Client: A phenylalanine sits at the end of a helix in this site, right beside an arginine. The target is a tetratrico peptide repeat group 5 domain-containing protein, possibly just one domain of it: MEGLLKQAIQLREEGELLQSKEILVGLARFTKYPEVCYQCAWTHDAMGLEVEAAPYYERAIELGLEGESLRGAYIGLGSTYRVIGEYDKAIATLQAGLNRYPDDDVMKVFLAMAKYNINENEEAMKLLLELVVKIKGVEEFKKPILFYKDHLSEVFK

The starting design is a 64-residue minibinder: HMTKEEQMEEKAQNFLQSMKELFGEFEQYEESGELTDETYEEVLDEIDESLQKFNRQKEELKNQ

Modelled complex:
């Protein structure tokens, strides 16, 4: 099992995407190893098959994926749901990921995009402003930026 | 008569067909209740052998 999984990953890295997919789809049918499902989802994403990738990400998480692969699966599934227009699922997925990995900035970026897609623009801006204050050249204005983050629609007379 | 690219496509299609057949053996063993640790590992070994054959064919065509 592990040897074939490594070979399927190598095929993907070498650009043999269809061969990688065929092995991974087959392995995913007959094993409950969450890493196989995660890699299968990743190969589908690499091929632009986002609709097909989503259930493999879901399966990987359901089967108890852990560690960096789990972090990657939350990001991948959240991004996939957003791209196919499942915005509520994207938000729920990215929130679940942030409950597990509360400091993950990539998840926050995708969450902000999904919030924008459902017209929660103030929430999207809050997420992004919290991130951008870490940027060199921006951090010296951190205090006023974070103040206005919570007062975006206020007019001060 | 076949180009290098046509030969590679043929080998890729043969590999994909072999994968379908070998994963089909898993389905048959599972349905018949004969999917033991031993038969499972036997099919995985056959899949690995088919993959190594495909990798060798790729290398041989690159060296022509």
């Amino acid at each position: 099992m592990e040897g074939l999984l490594k070979q399927a990953i190598q095929l993907r890295e070498e650009g043999e995407l269809l061969q990688s997919k065929e092995i991974l789809v087959g392995l995913a049918r007959f094993t409950k190893y969450p890493e196989v499902c995660y890699q299968c989802a990743w190969t589908h994403d690499a091929m632009g098959l986002e609709v097909e990738a989503a259930p493999y990400y879901e399966r990987a998480i359901e089967l108890g994926l852990e560690g960096e692969s789990l972090r990657g699966a939350y990001i991948g599934l959240g991004s996939t749901y957003r791209v196919i227009g499942e915005y509520d699922k994207a938000i729920a997925t990215l929130q679940a990921g942030l409950n597990r990995y509360p400091d993950d900035d990539v998840m926050k970026v995708f969450l902000a995009m999904a919030k924008y897609n459902i017209n929660e623009n103030e929430e999207a801006m809050k997420l992004l402003l919290e991130l951008v204050v870490k940027i060199k050249g921006v951090e010296e204005f951190k205090k006023p930026i974070l103040f206005y983050k919570d007062h975006l629609s206020e007019v001060f007379k | 008569h076949m180009t290098k690219e046509e030969q590679m496509e043929e080998k890729a299609q043969n590999f994909l067909q072999s994968m379908k057949e070998l994963f089909g053996e898993f389905e048959q063993y599972e349905e018949s209740g004969e999917l033991t640790d031993e038969t499972y590992e036997e099919v995985l070994d056959e899949i690995d052998e088919s993959l190594q054959k495909f990798n060798r064919q790729k290398e041989e065509l690159k060296n022509q």

How do they meet?

Consultant: Every structure and change in binding here comes from computation, not measurement. That phenylalanine is the target's Phe30. The binder's first helix runs along the target from Leu18 to Phe30, while its second covers target Leu4 and Gln7 and reaches Glu14 and Glu16.

Client: What happens in the mutant with K20H and I47W?

Consultant: Computed binding goes down sharply. Binder Lys20, on the first helix, only grazes target Glu22, while Ile47, on the second, rests against target Leu4. The mutant has no reliable placement. Tryptophan may be too bulky there, but the two substitutions aren't separated.

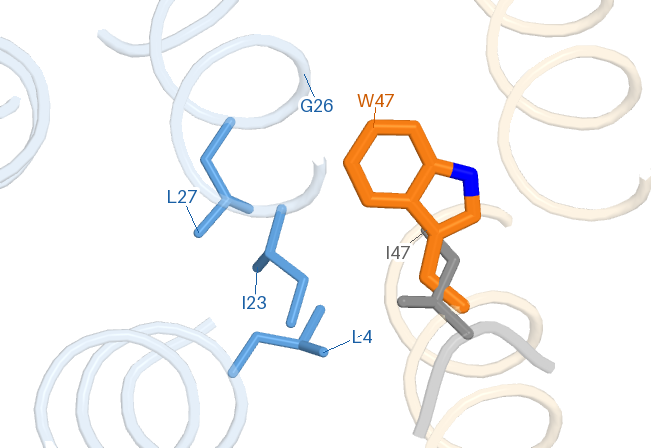
I47W near target Leu4, Ile23, Gly26 and Leu27, with the old side chain gray, the new one orange and target residues blue. Only one of the repeated predictions is pictured each time, with dashes for its possible hydrogen bonds; the text goes by what most predictions agree on, which may be fewer bonds.

Client: And F23S?

Consultant: It sends computed binding far down. Binder Phe23, on the first helix, lies across target Ile23, Gly26, Leu27 and Phe30. Glycine has no side chain, so it probably leaves a hollow that a ring fills and a small, polar serine cannot. No convincing complex emerges.

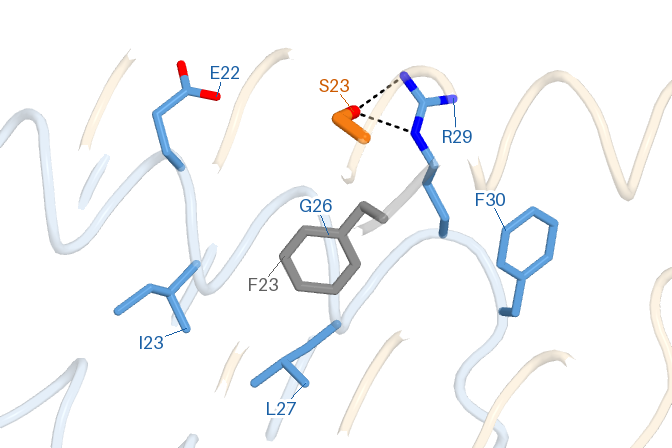
F23S with target Ile23, Gly26, Leu27 and Phe30.

Client: What about E27F?

Consultant: Computed binding goes down. Binder Glu27, a turn further along, forms a salt bridge with target Arg29 and touches Phe30. Losing that charge pair may be the cost, though the ring's own contacts are uncertain.

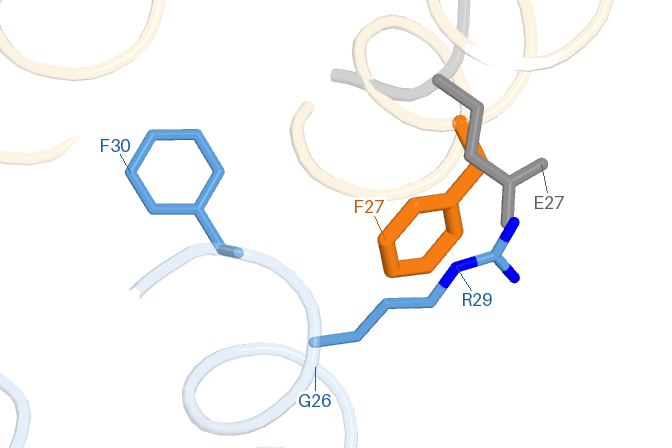
E27F beside target Gly26, Arg29 and Phe30.

Client: Suppose F23L and E27Y come together?

Consultant: Computed binding goes down a long way, with no dependable pose. Leucine offers less surface to the patch around target Gly26, and tyrosine has no charge to pair with Arg29. Either or both could be responsible.

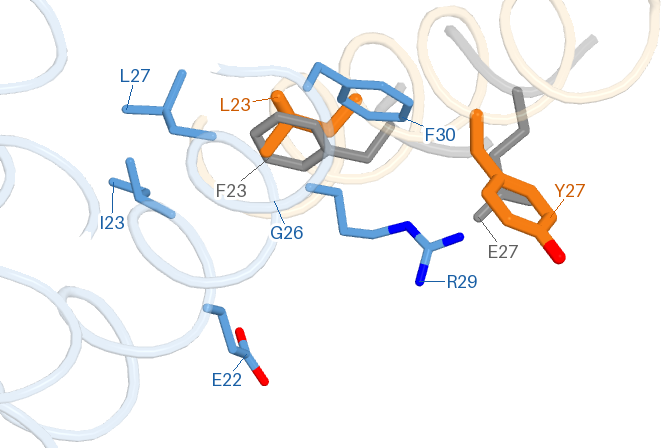
F23L and E27Y with target Ile23, Gly26, Arg29 and Phe30.

Client: How does F23Y fare?

Consultant: Computed binding goes down. The tyrosine leaves target Ile23, Leu27 and Phe30 to lie against Glu22, Val25 and Gly26, hydrogen bonding to Glu22 and its backbone. Elsewhere, binder Phe54 loses target Gln19, and binder Lys58 loses its bridge to Glu14. The hydroxyl's need for a polar partner seems to pull the interface out of register.

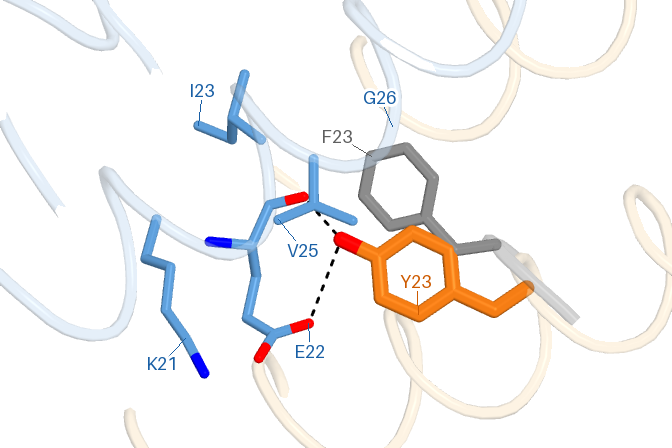
F23Y near target Glu22, Val25 and Gly26, with the old binder laid onto the new pose.

Client: What does K58I do?

Consultant: It brings computed binding down. Binder Lys58, late in the second helix, pairs with target Glu14 and Glu16, whereas isoleucine finds no lasting partner. The binder shifts, gaining some contacts but lifting its Phe15 off target Gln19 and Ile23. The positive charge likely anchors this end.

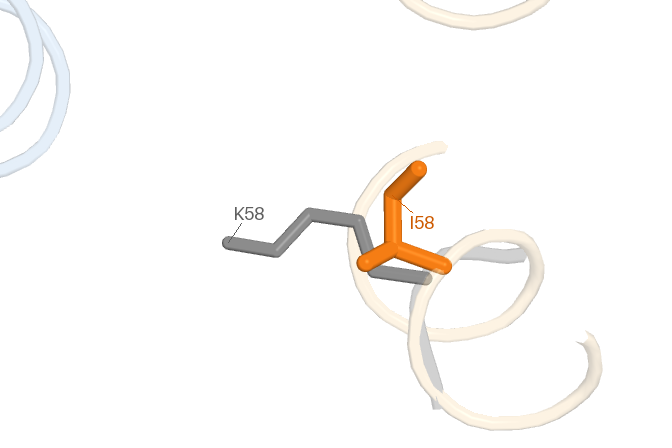
K58I, with the old binder laid onto the new pose and no target residue close enough to draw.

Client: And E27R?

Consultant: Down goes computed binding, and the pose becomes uncertain. The binder's salt bridge to target Arg29 gives way to a like charge. Together with E27F, this suggests that the acid matters here.

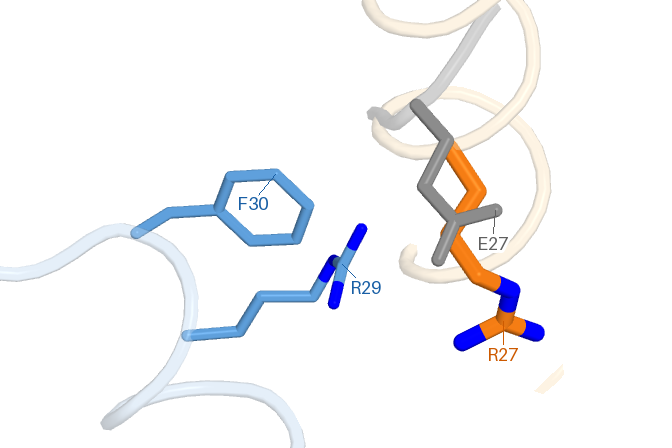
E27R beside target Arg29 and Phe30.

Client: What comes of F54M?

Consultant: Computed binding goes down steeply. Binder Phe54, on the second helix, leans on target Gln19. Flexible methionine may be a poor stand-in for a flat, rigid ring, although there is no trustworthy pose to confirm that.

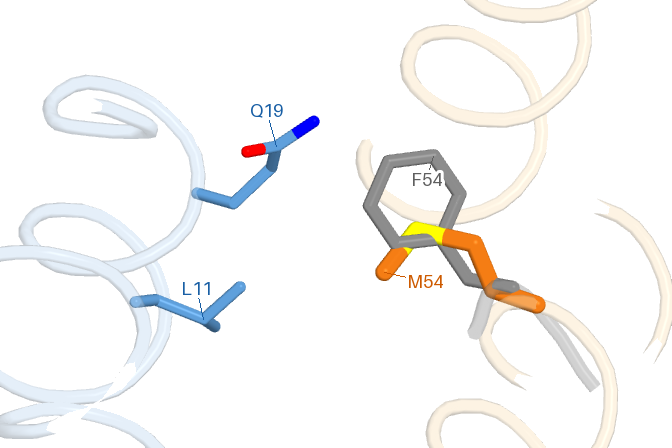
F54M with target Leu11 and Gln19.

Client: How about F15Y with L16F?

Consultant: This mutant's computed binding goes far down. On the first helix, binder Phe15 contacts target Gln19 and Ile23, and binder Leu16 fits among target Leu18, Gln19 and Glu22. A buried hydroxyl or an oversized ring could spoil that fit, but the mutant can't be placed reliably and neither substitution is isolated.

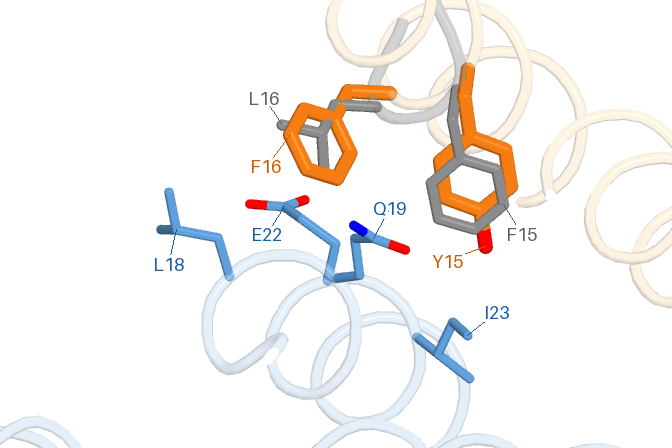
F15Y and L16F with target Leu18, Gln19, Glu22 and Ile23.

Client: And I47E?

Consultant: Computed binding goes down heavily, leaving no clear pose. Binder Ile47 meets target Leu4, and a charge there is probably costly to bury. Neither an acid nor, in its paired mutant, tryptophan replaces this medium-sized hydrophobic residue well.

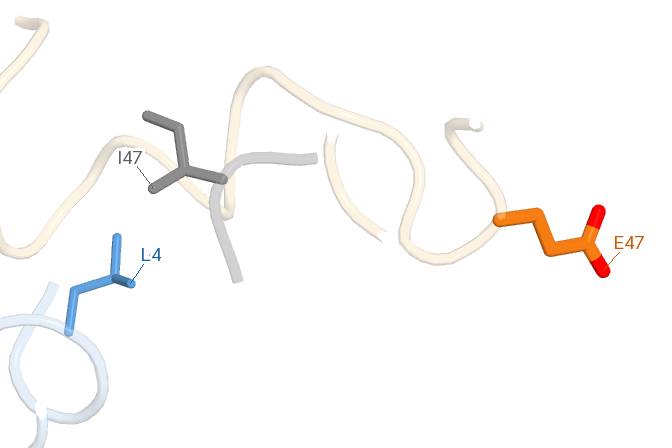
I47E beside target Leu4, with the mutant laid onto the earlier design's pose.

Client: What of F23Q plus L51F?

Consultant: They take computed binding far down, with no settled arrangement. Glutamine brings a polar amide to the greasy patch under binder Phe23, and a ring may crowd the spot where binder Leu51, on the second helix, meets target Gln7 and Ile23. The blame can't be divided.

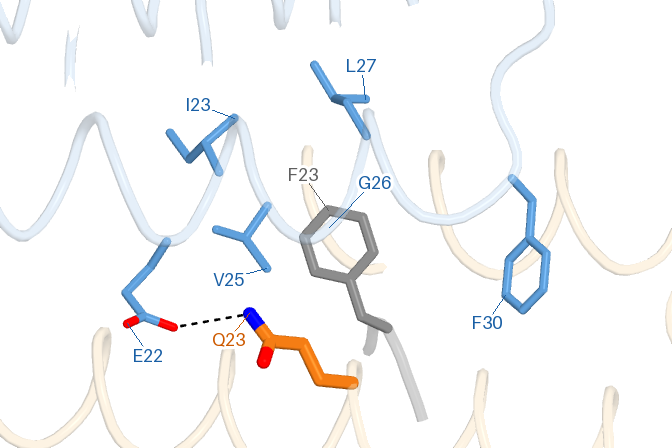
F23Q with target Ile23, Gly26, Leu27 and Phe30.

Client: What does A12D give?

Consultant: Computed binding stays about level. Binder Ala12, on the first helix, just brushes target Gln19. Aspartate hydrogen bonds to it but also sits near the target's negative Glu16, so the effects may cancel. The start remains the best design so far.

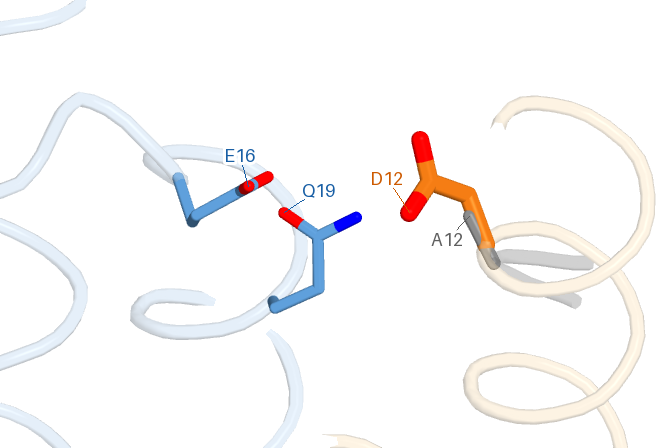
A12D with target Glu16 and Gln19.

Client: And D48M?

Consultant: Computed binding goes up. Binder Asp48, on the second helix, hardly reaches target Leu4, while methionine lies against both Gly3 and Leu4. A longer, uncharged side chain plausibly suits this nonpolar surface. This mutant becomes the best design so far.

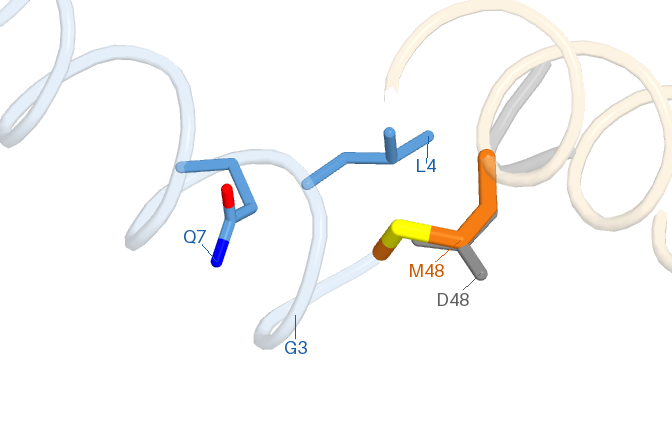
D48M with target Gly3, Leu4 and Gln7.

Client: What does F26L do on top of that?

Consultant: Computed binding goes up by a wide margin. At binder position 26, on the first helix, both side chains touch target Phe30. The new contacts are elsewhere: Leu35 in the binder's loop reaches Phe30 too, and binder Leu44 reaches target Met1. The smaller leucine may let the binder settle closer. The best design so far now carries D48M and F26L.

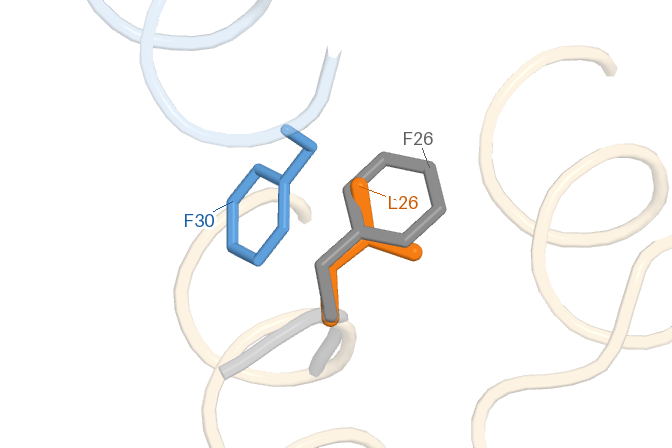
F26L beside target Phe30.

Client: And adding M19L with F54Y?

Consultant: The pair moves computed binding up. In the best design so far, Met19 on the first helix only skims target Glu22 and Ile23, and leucine sits against both. Binder Tyr54 trades phenylalanine's packing against target Gln19 for hydrogen bonds to Glu16 and Gln19, and rests on Glu16. Binder Leu51 loses touch with target Leu11 and Ile23. Either substitution could supply the gain, and both are kept.

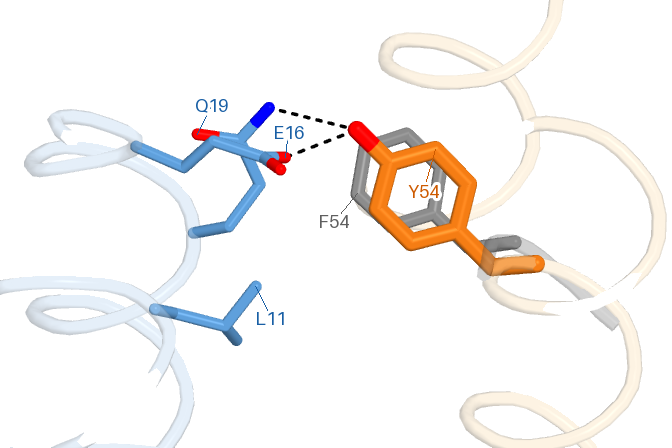
F54Y with target Leu11, Glu16 and Gln19.

Client: What about E30M?

Consultant: Computed binding is essentially unchanged. Binder Glu30, near the end of the first helix, bridges to target Arg29 and touches Phe30. Methionine keeps only the Phe30 contact, where greasier packing perhaps offsets the lost bridge. The substitution isn't kept.

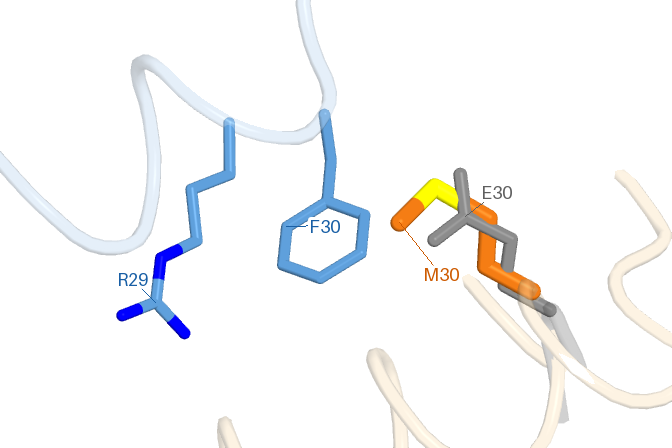
E30M beside target Arg29 and Phe30.

Client: Which design comes out best overall?

Consultant: The one with M19L, F26L, D48M and F54Y. Its computed binding is far above the start's, and its interface is predicted with confidence.

Its sequence is: HMTKEEQMEEKAQNFLQSLKELFGELEQYEESGELTDETYEEVLDEIMESLQKYNRQKEELKNQ

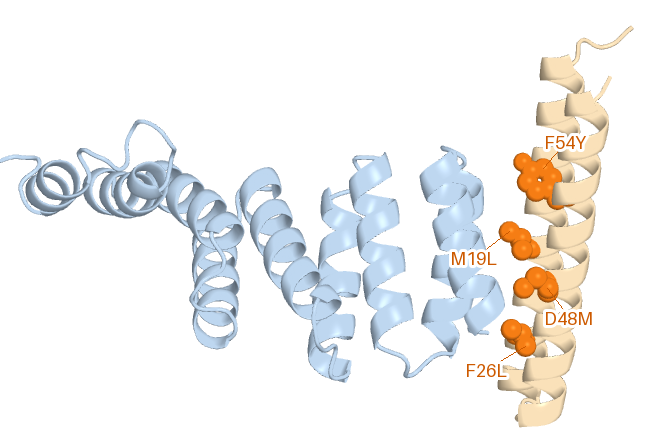
The whole final complex, with the target pale blue, the binder pale orange and side chains that differ from the start as orange spheres.

Client: So what does this target want from a binder?

Consultant: The predictions favor a hydrophobic center with matched polar edges. In the center, binder Phe23 covers target Ile23, Gly26 and Leu27, with the binder's Phe15, Leu16 and Leu19 continuing along that helix. Leucine is preferred to phenylalanine at binder position 26, against target Phe30. Around target Leu4, the favored binder residues are nonpolar Ile47 and Met48, alongside Leu44.

At the edges, the predictions favor an acid at binder position 27, near target Arg29, and lysine at 58, near target Glu16. Binder position 54 appears to need a ring, with tyrosine adding hydrogen bonds, though its gain is seen only together with M19L. Binder positions 12 and 30 each tolerate a substitution without benefit.

The predictions argue against shrinking binder Phe23 or making it polar, putting an acid at 47, and giving up the charges at 27 and 58. Larger rings at 15, 16, 47 and 51 also look risky, though that evidence comes only from paired substitutions.